Designing an antibody against TonB from Prosthecochloris

How does an antibody grip a surface of strands and loops, where greasy side chains lie among charges and exposed backbone? Covering the greasy parts releases water, but every polar group buried along the way needs a new partner. We meet this problem on the energy transducer TonB from Prosthecochloris, and our binder is an antibody Fv. All the structures and binding outcomes here come from computation, and none from measurement.

The target sequence: MEHQKYYPRMAKRLSHEGVVHLKLVIAANGSIAELKLLMSSGYSSLDNAALEAVKKAAPFPDPQGYDRKDIALTIPLSYSLY

The starting antibody: VH: QVQLVQSGAEVKKPGSSVKVSCKASGGTSSNYFISWVRQAPGQGLEWMGWIFPGLGIANYAQKFQGRVIITADESSNTAYMELNSLKSEDTAVYYCAKDLPIETSSGILEFSGALDIWGQGTMVTVSS VL: DIVLTQTPLSLPVSLGDQASISCRSSQSVVDSDGDNSFHWYLQKPGQSPKLLIYKISNRYSGVPDRFSGSGSGTDFTLKISRVEAEDLGVYFCSQTQYGFYLTFGAGTKLELK

Folding the sequences together gives this model.
């Protein structure tokens, strides 16, 4: 997921920073069953970039040990300028 | 049944870092959440964060954000908690604990926070 | 952030007494199905905590039926119908916020009079 994350050009120019909190539900076959914004970073450009990063990371590994069950994860994606 | 075995006690100086290991046996660690919880002497329980080892996704309590790093090595069934910039108030027993896989009424497995299997604890003492 | 307030902080008992421990959450937080993710633990001296009750009222495997949990919204209760010596120790409540965070109460020490 971190390798799929990119900093939106305009957000970088405007020095927008924050943490995007997402809910991700992974189906037993590794596909995305649900992806939604739980807490906004305060900037729609960062929120949308975080959603795209998760979508690009699919398909995910099948969660071994939870066979035939969806699994929900809460994912914080941090955007910081150094 | 899964067992969690932690690394041994550590004595550290202020400003240093500690990395505690938590090895799972009797099952795979890849497919369930592992939490880290600490307890200072005579104090209550303080949750630090969790990891889902199969995806390497971690989440941290706000108090520890920026100081704690939780990781996992799937090949060794071992989770790690690293705490940086240690202070005397970080003296505590550090536990790892497995999340009980609970379905919601709609059949989704989520981080429940019901910690059913605990490691034996690792005493970390921070003193000059 | 959620704050869990346990009462009492110390509960002196005689063996065979009924015991009741309360935990109040600063917010009502539910999972995706509208259920509270609220749990109880016992920590005996020198031991790791042990899960007693999960999701308000479900006894974990091996927990005697003298333990019962109840509650809704922000108010939760653990009851022990007849206290035995093995029940002495510190009881913690906990609540999970949307799968992100876990919060513990400060603990209630169940001890002999």
């Amino acid at each position: 997921m971190e390798h799929q994350k990119y900093y939106p050009r305009m957000a970088k120019r405007l020095s927008h920073e924050g943490v995007v909190h997402l809910k991700l539900v992974i189906a037993a076959n590794g596909s995305i069953a649900e992806l939604k914004l739980l807490m906004s970073s305060g900037y729609s450009s960062l929120d949308n970039a975080a959603l795209e990063a998760v979508k690009k990371a699919a398909p995910f590994p099948d969660p071994q040990g939870y066979d035939r069950k969806d699994i929900a994860l809460t994912i914080p994606l941090s955007y910081s300028l150094y | 049944q899964v067992q969690l075995v932690q690394s041994g006690a550590e004595v550290k100086k202020p400003g240093s870092s500690v990395k505690v290991s938590c090895k799972a046996s009797g099952g795979t660690s890849s497919n369930y959440f592992i939490s880290w919880v600490r307890q200072a002497p005579g104090q209550g329980l303080e949750w630090m964060g969790w990891i889902f080892p199969g995806l390497g996704i971690a989440n941290y309590a706000q108090k520890f954000q920026g100081r704690v790093i939780i990781t996992a090595d799937e090949s060794s069934n071992t989770a790690y908690m690293e705490l940086n910039s240690l202070k005397s108030e970080d003296t505590a027993v550090y536990y790892c604990a497995k999340d009980l896989p609970i379905e919601t009424s709609s059949g989704i497995l989520e981080f429940s926070g019901a910690l059913d299997i605990w490691g034996q604890g690792t005493m970390v003492t921070v003193s000059s | 952030d959620i704050v869990l307030t346990q009462t009492p902080l110390s509960l002196p008992v005689s063996l065979g007494d009924q015991a009741s421990i309360s935990c109040r959450s600063s917010q009502s937080v539910v999972d995706s199905d509208g259920d509270n993710s609220f749990h109880w633990y016992l920590q005996k001296p020198g031991q790791s905590p042990k899960l007693l009750i999960y999701k308000i009222s479900n006894r974990y495997s091996g927990v005697p039926d003298r333990f019962s949990g109840s509650g809704s919204g922000t108010d939760f209760t653990l009851k022990i119908s007849r206290v035995e010596a093995e029940d002495l120790g510190v009881y913690f409540c906990s609540q999970t916020q949307y799968g992100f965070y876990l919060t513990f109460g400060a603990g209630t020490k169940l001890e002999l009079k």

Heavy-chain residues carry the prefix H:, light-chain residues carry L:, and target residues have none. Numbering runs sequentially along each chain. Each variant is made from, and compared with, the best design so far, which we call the reference.

Variant 1. We begin with L:glycine 99 to asparagine, in CDR-L3, where the glycine backbone hydrogen-bonds to Thr74. Adding this substitution should make binding much tighter, by prediction. The asparagine both hydrogen-bonds to Thr74 and rests against it, plausibly because a small amide suits a hydroxyl-bearing neighbour. Elsewhere, H:Trp50 gains Pro76 and H:Phe111 gains Leu73, though H:Phe52 leaves Ile71. This becomes the reference.

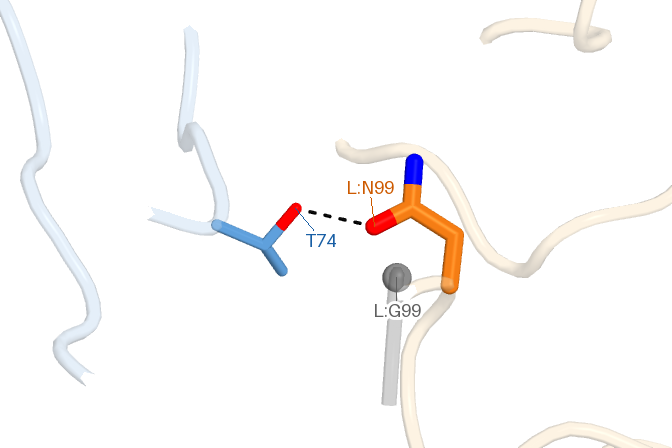
L:glycine 99 to asparagine beside Thr74, with the old side chain gray, the new one orange and target residues blue. These views use one predicted model apiece and draw its polar contacts as dashes; only those that persist from model to model count as bonds in the text.

Variant 2. Next come H:asparagine 31 to serine, H:phenylalanine 33 to tyrosine, H:isoleucine 57 to glutamine and L:tyrosine 101 to arginine. The old residues respectively make a backbone hydrogen bond to Tyr66, touch Leu73, touch Met1 and Pro76, and lie hydrogen-bonded against His21. Predicted binding falls far short of the reference. The serine keeps its backbone bond and the new tyrosine adds a bond to the Thr74 backbone, but the glutamine moves to Ile75 and the arginine finds no lasting partner. Losing His21 may contribute, although we cannot apportion blame.

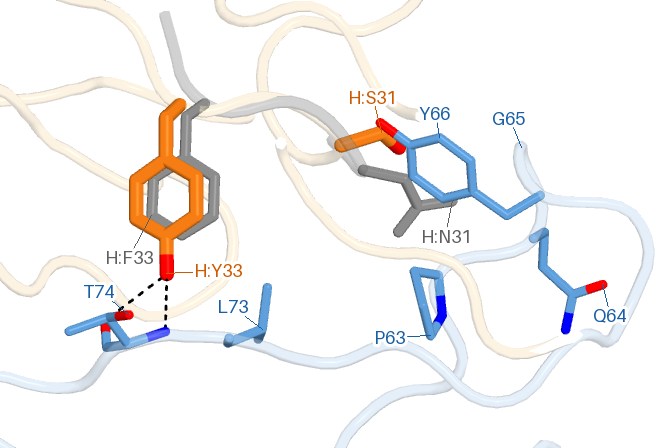
H:asparagine 31 to serine and H:phenylalanine 33 to tyrosine, with Tyr66, Leu73 and Thr74.

Variant 3. Now take H:tyrosine 32 to isoleucine and H:leucine 109 to arginine. The tyrosine grazes Tyr66. The leucine, in CDR-H3, lies against Tyr66 and Lys69 while its backbone pairs with Asp70 and Ala72. Built from the reference, this variant is predicted to be much the weaker binder. The backbone pairing survives, but the arginine moves to Ile71, the isoleucine loses touch and the antibody sits differently. A positive charge probably fits poorly beside Lys69. We discard both.

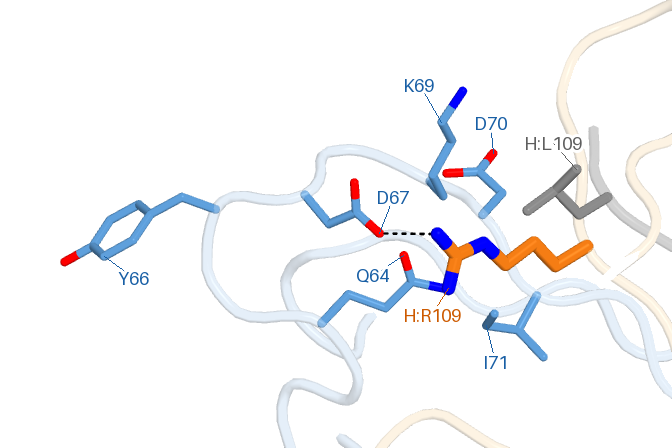
H:leucine 109 to arginine, with Tyr66, Lys69, Asp70 and Ile71.

Variant 4. Here we have H:phenylalanine 52 to valine, H:proline 101 to glycine, H:isoleucine 108 to threonine and H:phenylalanine 111 to tyrosine. Both phenylalanines touch Leu73, the proline touches Tyr66, and the isoleucine covers Val25 and Asp70 through Ala72. Relative to the reference, the model suggests far worse binding. Both replacements for phenylalanine largely let go of Leu73, the glycine leaves Tyr66, the threonine leaves Val25, and the antibody shifts. Thinner hydrophobic cover is a likely cause, and the reference stands.

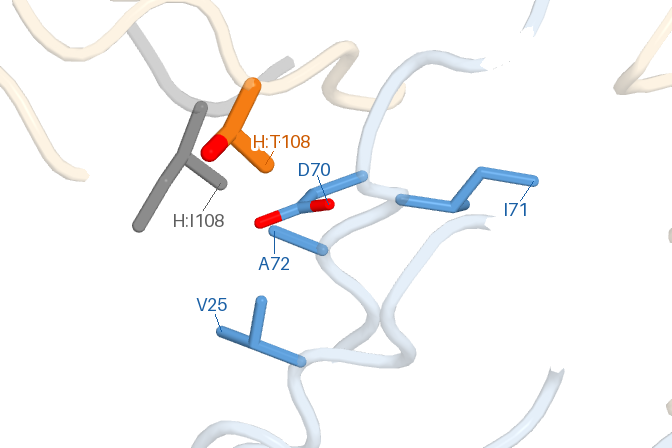
H:isoleucine 108 to threonine, with Val25, Asp70, Ile71 and Ala72.

Variant 5. This one combines H:glycine 54 to leucine, H:alanine 58 to threonine, L:aspartate 35 to asparagine and L:phenylalanine 100 to isoleucine. The glycine skims Pro61, the alanine and aspartate have no regular partner, and the phenylalanine spreads over His21, Leu38, Met39 and Thr74 through Pro76. The set is expected to improve binding. The leucine meets Pro61 and Pro63, the asparagine reaches Leu38, the threonine stays free, and the isoleucine keeps only Thr74 and Pro76. Covering proline rings with leucine is chemically attractive, but no substitution is tested alone. All four enter the reference.

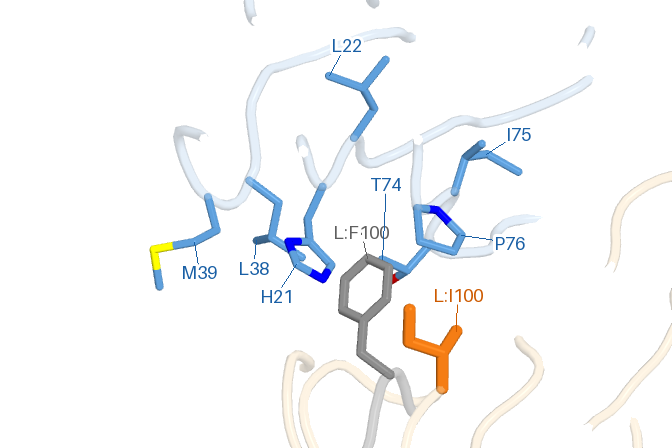
L:phenylalanine 100 to isoleucine, with His21, Leu38, Met39, Thr74 and Pro76.

Variant 6. Consider H:leucine 55 to isoleucine with H:serine 106 to arginine. The leucine, in CDR-H2, sits among Met1, Ile26, Phe60 and Leu73, while the serine has no settled contact. Adding the pair should make predicted binding little different. The isoleucine trades Ile26 for Ile75, apparently an even hydrophobic exchange, and the arginine forms a salt bridge with Glu34. Neither is kept.

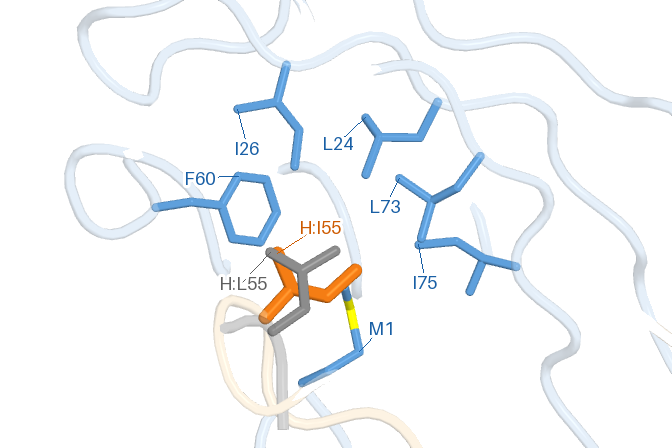
H:leucine 55 to isoleucine, with Met1, Ile26, Phe60, Leu73 and Ile75.

Variant 7. We turn to H:leucine 54 to lysine, L:tyrosine 98 to phenylalanine, L:isoleucine 100 to leucine and L:tyrosine 101 to methionine. In order, the old residues touch Pro61 and Pro63; Leu38, Met39 and, by a backbone bond, Thr74; Thr74 and Pro76; and His21. Computed binding underperforms the reference. The lysine gives up Pro63 and the phenylalanine Met39. The new leucine reaches His21, but the methionine reproduces neither the tyrosine's ring contact nor its hydrogen bond there. Any of these losses could matter, and we keep the reference.

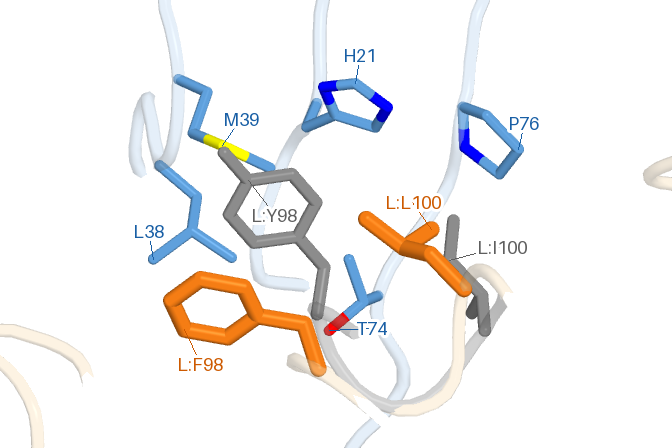
L:tyrosine 98 to phenylalanine and L:isoleucine 100 to leucine, with His21, Leu38, Met39, Thr74 and Pro76.

Variant 8. In CDR-L1 we try L:serine 32 to aspartate, where the serine stays clear of the target. Made from the reference, the variant is modelled as neither appreciably stronger nor weaker. The aspartate also stays clear, so its charge presumably faces water. It is not carried forward.

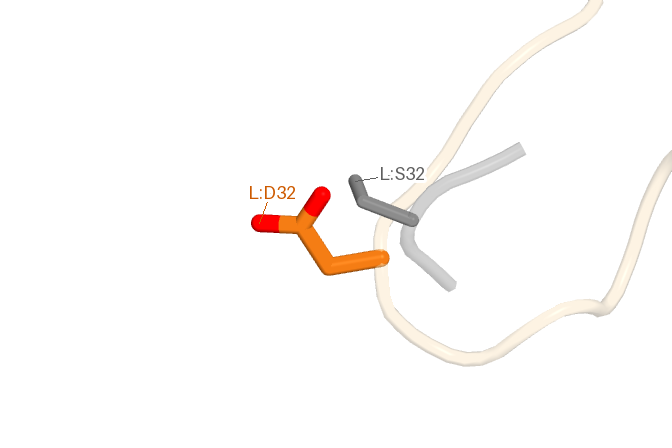
L:serine 32 to aspartate, with no target residue near enough to draw.

Variant 9. Here is H:serine 106 to arginine alone, again replacing a residue without a regular partner. Relative to the reference, it is predicted to bind about the same. The Glu34 salt bridge reappears, while H:Ser29 loses Gly65. An exposed ion pair may barely repay the cost of shedding water and ordering a long side chain. The serine stays.

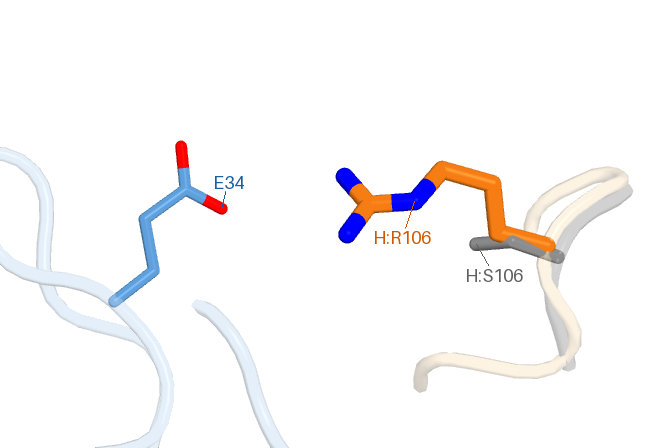
H:serine 106 to arginine, with Glu34.

Variant 10. Now we isolate H:leucine 55 to isoleucine, amid Met1, Ile26, Phe60 and Leu73. It is expected to leave binding roughly as is. The isoleucine holds all these partners except Ile26, and H:Phe111 loses a backbone bond to Ala72. This greasy patch seems to accept either isomer, and the reference is unchanged.

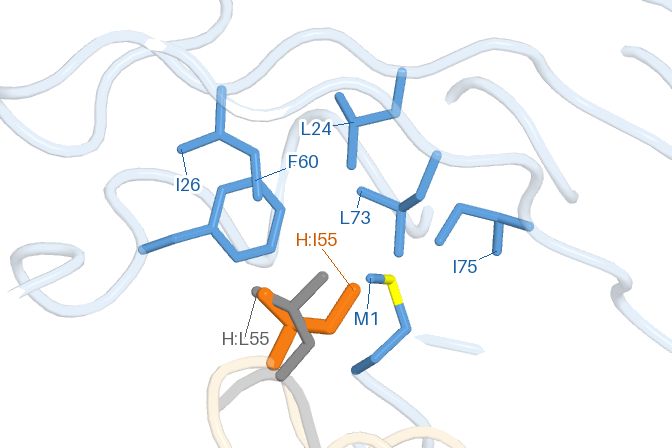
H:leucine 55 to isoleucine, with Met1, Ile26, Phe60 and Leu73.

Variant 11. Take H:phenylalanine 52 to glutamate, H:glutamate 103 to arginine, H:isoleucine 108 to histidine and H:leucine 109 to tyrosine. The phenylalanine touches Tyr66 and Leu73, the glutamate forms a salt bridge with Lys69, the isoleucine touches Val25, Asp70 and Ala72, and the leucine lies against Tyr66 and Lys69. Adding these should make modelled binding far weaker. The histidine keeps its partners, but the new glutamate leaves Tyr66 and Leu73, the arginine sets a like charge near Lys69, and the tyrosine retains only backbone bonds. The antibody shifts, probably through repulsion and lost hydrophobic contact together. We keep none.

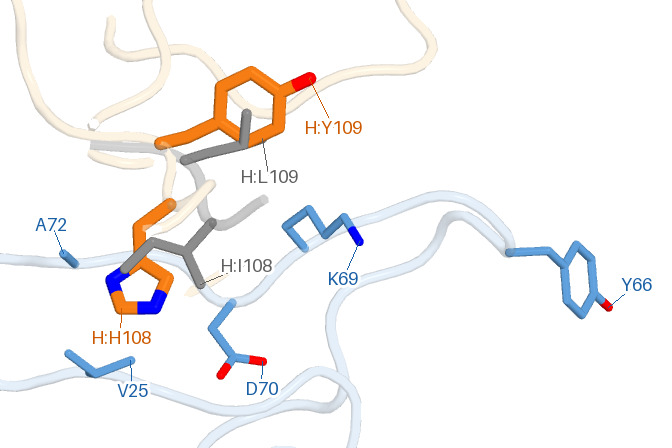
H:leucine 109 to tyrosine and H:isoleucine 108 to histidine, with Val25, Tyr66, Lys69, Asp70 and Ala72.

Variant 12. We pair H:phenylalanine 33 to leucine with H:leucine 55 to isoleucine. In this reference the phenylalanine only brushes Tyr66 and Leu73, and the leucine occupies the patch around Phe60. Predicted binding outperforms the reference. H:Leu33 merely skims Leu73, but H:Ile55 swaps Ile26 for Ile75 and pairs its backbone with Met1, while H:Asn31 gains Pro63 and a bond to the Gln64 backbone. Since the isoleucine alone makes little difference, the gain seems to need H:Leu33, perhaps because a smaller side chain lets its neighbours settle. Both join the reference.

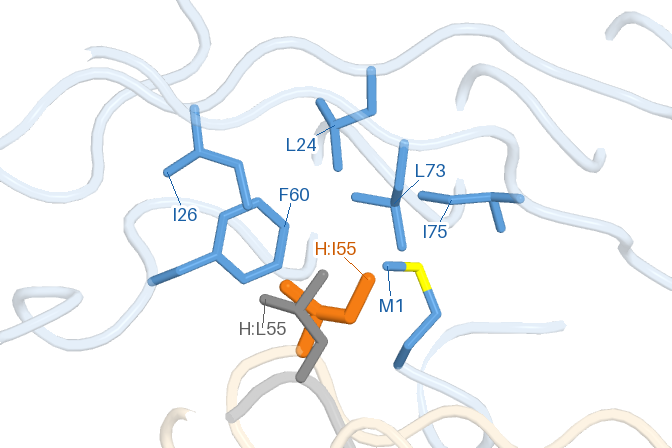
H:leucine 55 to isoleucine, with Met1, Phe60, Leu73 and Ile75.

Variant 13. Next is H:threonine 28 to isoleucine, in CDR-H1, where the threonine has no persistent contact. Derived from the reference, this variant is computed to be about its equal. The isoleucine reaches Gln64, but leaning a greasy group on a polar loop residue probably earns little. We retain threonine.

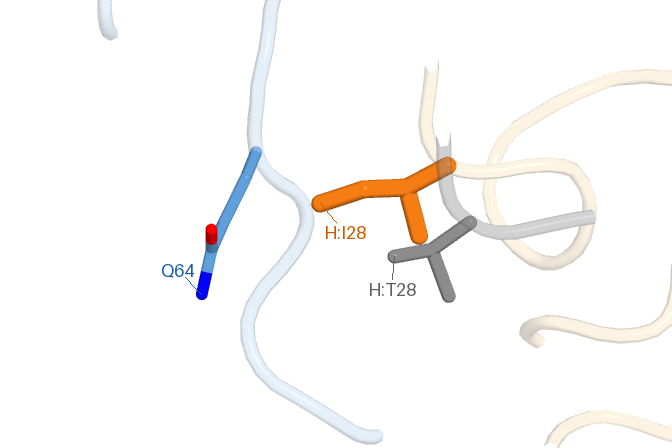
H:threonine 28 to isoleucine, with Gln64.

Variant 14. Now comes H:tryptophan 50 to threonine, where the indole rests against Pro76. Relative to the reference, it probably binds worse, according to the model. The threonine cannot reach the target, and H:Glu110 and H:Phe111 lose their hold on Ala72, though other CDR-H3 contacts appear. The large ring likely both covers the proline and supports nearby loops, so it stays.

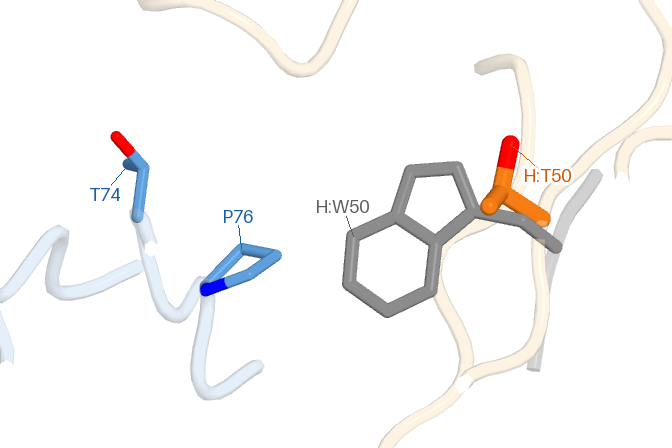
H:tryptophan 50 to threonine, with Thr74 and Pro76.

Variant 15. Consider H:asparagine 31 to arginine with H:leucine 33 to glycine. The asparagine touches Pro63 and hydrogen-bonds to the Gln64 backbone and to Tyr66, while the leucine skims Leu73. The pair is expected to weaken binding. The arginine only grazes Gln64, and the glycine loses touch. Lost hydrogen bonds or a gap at position 33 could each be responsible. The reference stands.

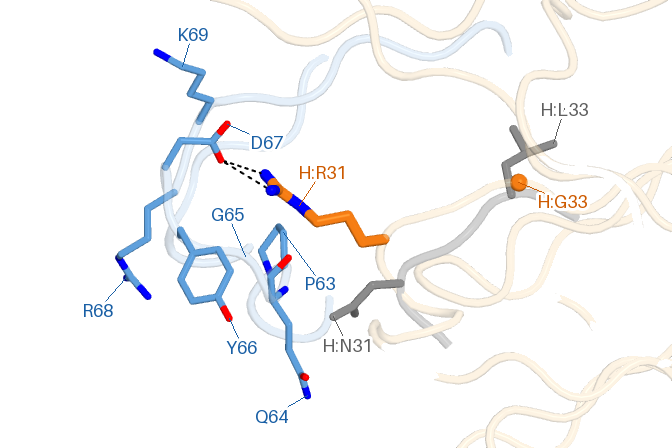
H:asparagine 31 to arginine and H:leucine 33 to glycine, with the loop from Pro63 to Lys69.

Variant 16. Here we take H:asparagine 31 to histidine and L:isoleucine 100 to tyrosine. The asparagine holds Pro63, Gln64 and Tyr66, and the isoleucine touches Thr74 and Pro76. Adding both should make predicted binding much weaker. The histidine loses Pro63 but still bonds to the loop, through Gly65 and Tyr66. The tyrosine loses Pro76, and neighbouring L:Tyr101 comes away from His21. The new ring may displace that neighbour, though the substitutions are not separated. Neither is kept.

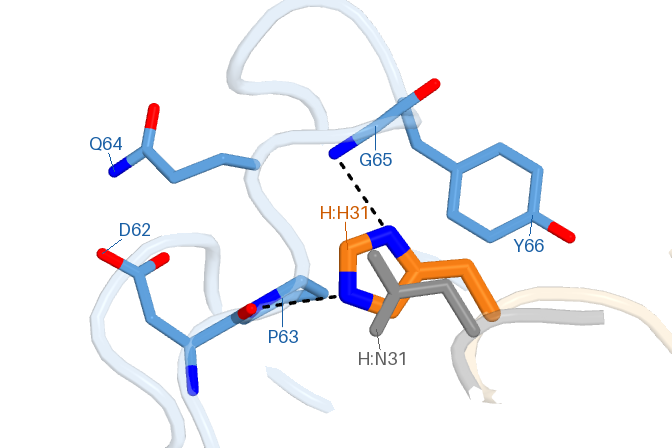
H:asparagine 31 to histidine, with Pro63, Gln64, Gly65 and Tyr66.

The best design overall is variant 12, which carries the substitutions of variants 1, 5 and 12. It is predicted to bind far better than the start, with a confidently modelled interface.

Its sequence: VH: QVQLVQSGAEVKKPGSSVKVSCKASGGTSSNYLISWVRQAPGQGLEWMGWIFPLIGITNYAQKFQGRVIITADESSNTAYMELNSLKSEDTAVYYCAKDLPIETSSGILEFSGALDIWGQGTMVTVSS VL: DIVLTQTPLSLPVSLGDQASISCRSSQSVVDSDGNNSFHWYLQKPGQSPKLLIYKISNRYSGVPDRFSGSGSGTDFTLKISRVEAEDLGVYFCSQTQYNIYLTFGAGTKLELK

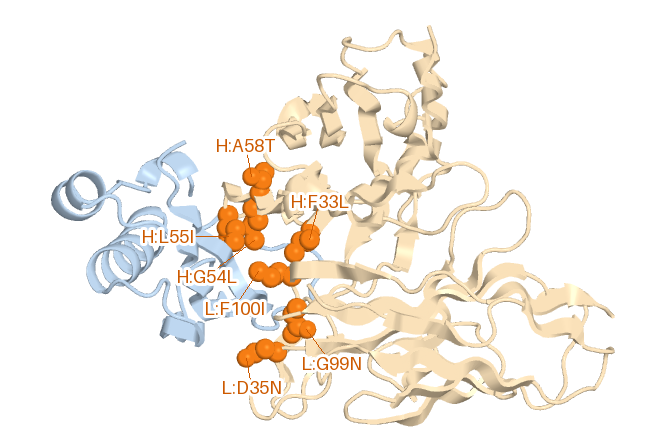
The final complex, with the target pale blue, the binder pale orange and side chains that differ from the start as orange spheres.

So what does this target want? The predictions favor backbone hydrogen bonds from H:Leu109, H:Phe111 and L:Tyr98 along Asp70, Ala72 and Thr74, surrounded by hydrophobic cover. That means aromatic rings at H:50 for Pro76 and at H:52 and H:111 for Leu73. It also means aliphatic side chains at H:54 for the loop prolines, H:55 for the Phe60 patch, H:108 for Val25, H:109 for Tyr66 and L:100 for Pro76, with a modest leucine at H:33.

Among polar residues, the predictions favor asparagine at H:31 for the Gln64 loop, glutamates at H:103 and H:110 opposite Lys69 and Lys23, and tyrosine at L:101 for His21. Asparagine at L:99 gives the clearest single predicted gain, although it is not among the final design's main contacts.

The predictions discourage cutting away H:Trp50 and, on the less certain evidence of combined substitutions, placing positive charge near Lys69, thinning the cover on Leu73 or breaking the His21 contact. Extra contacts at the rim, whether with Glu34 or Gln64, bring little predicted benefit.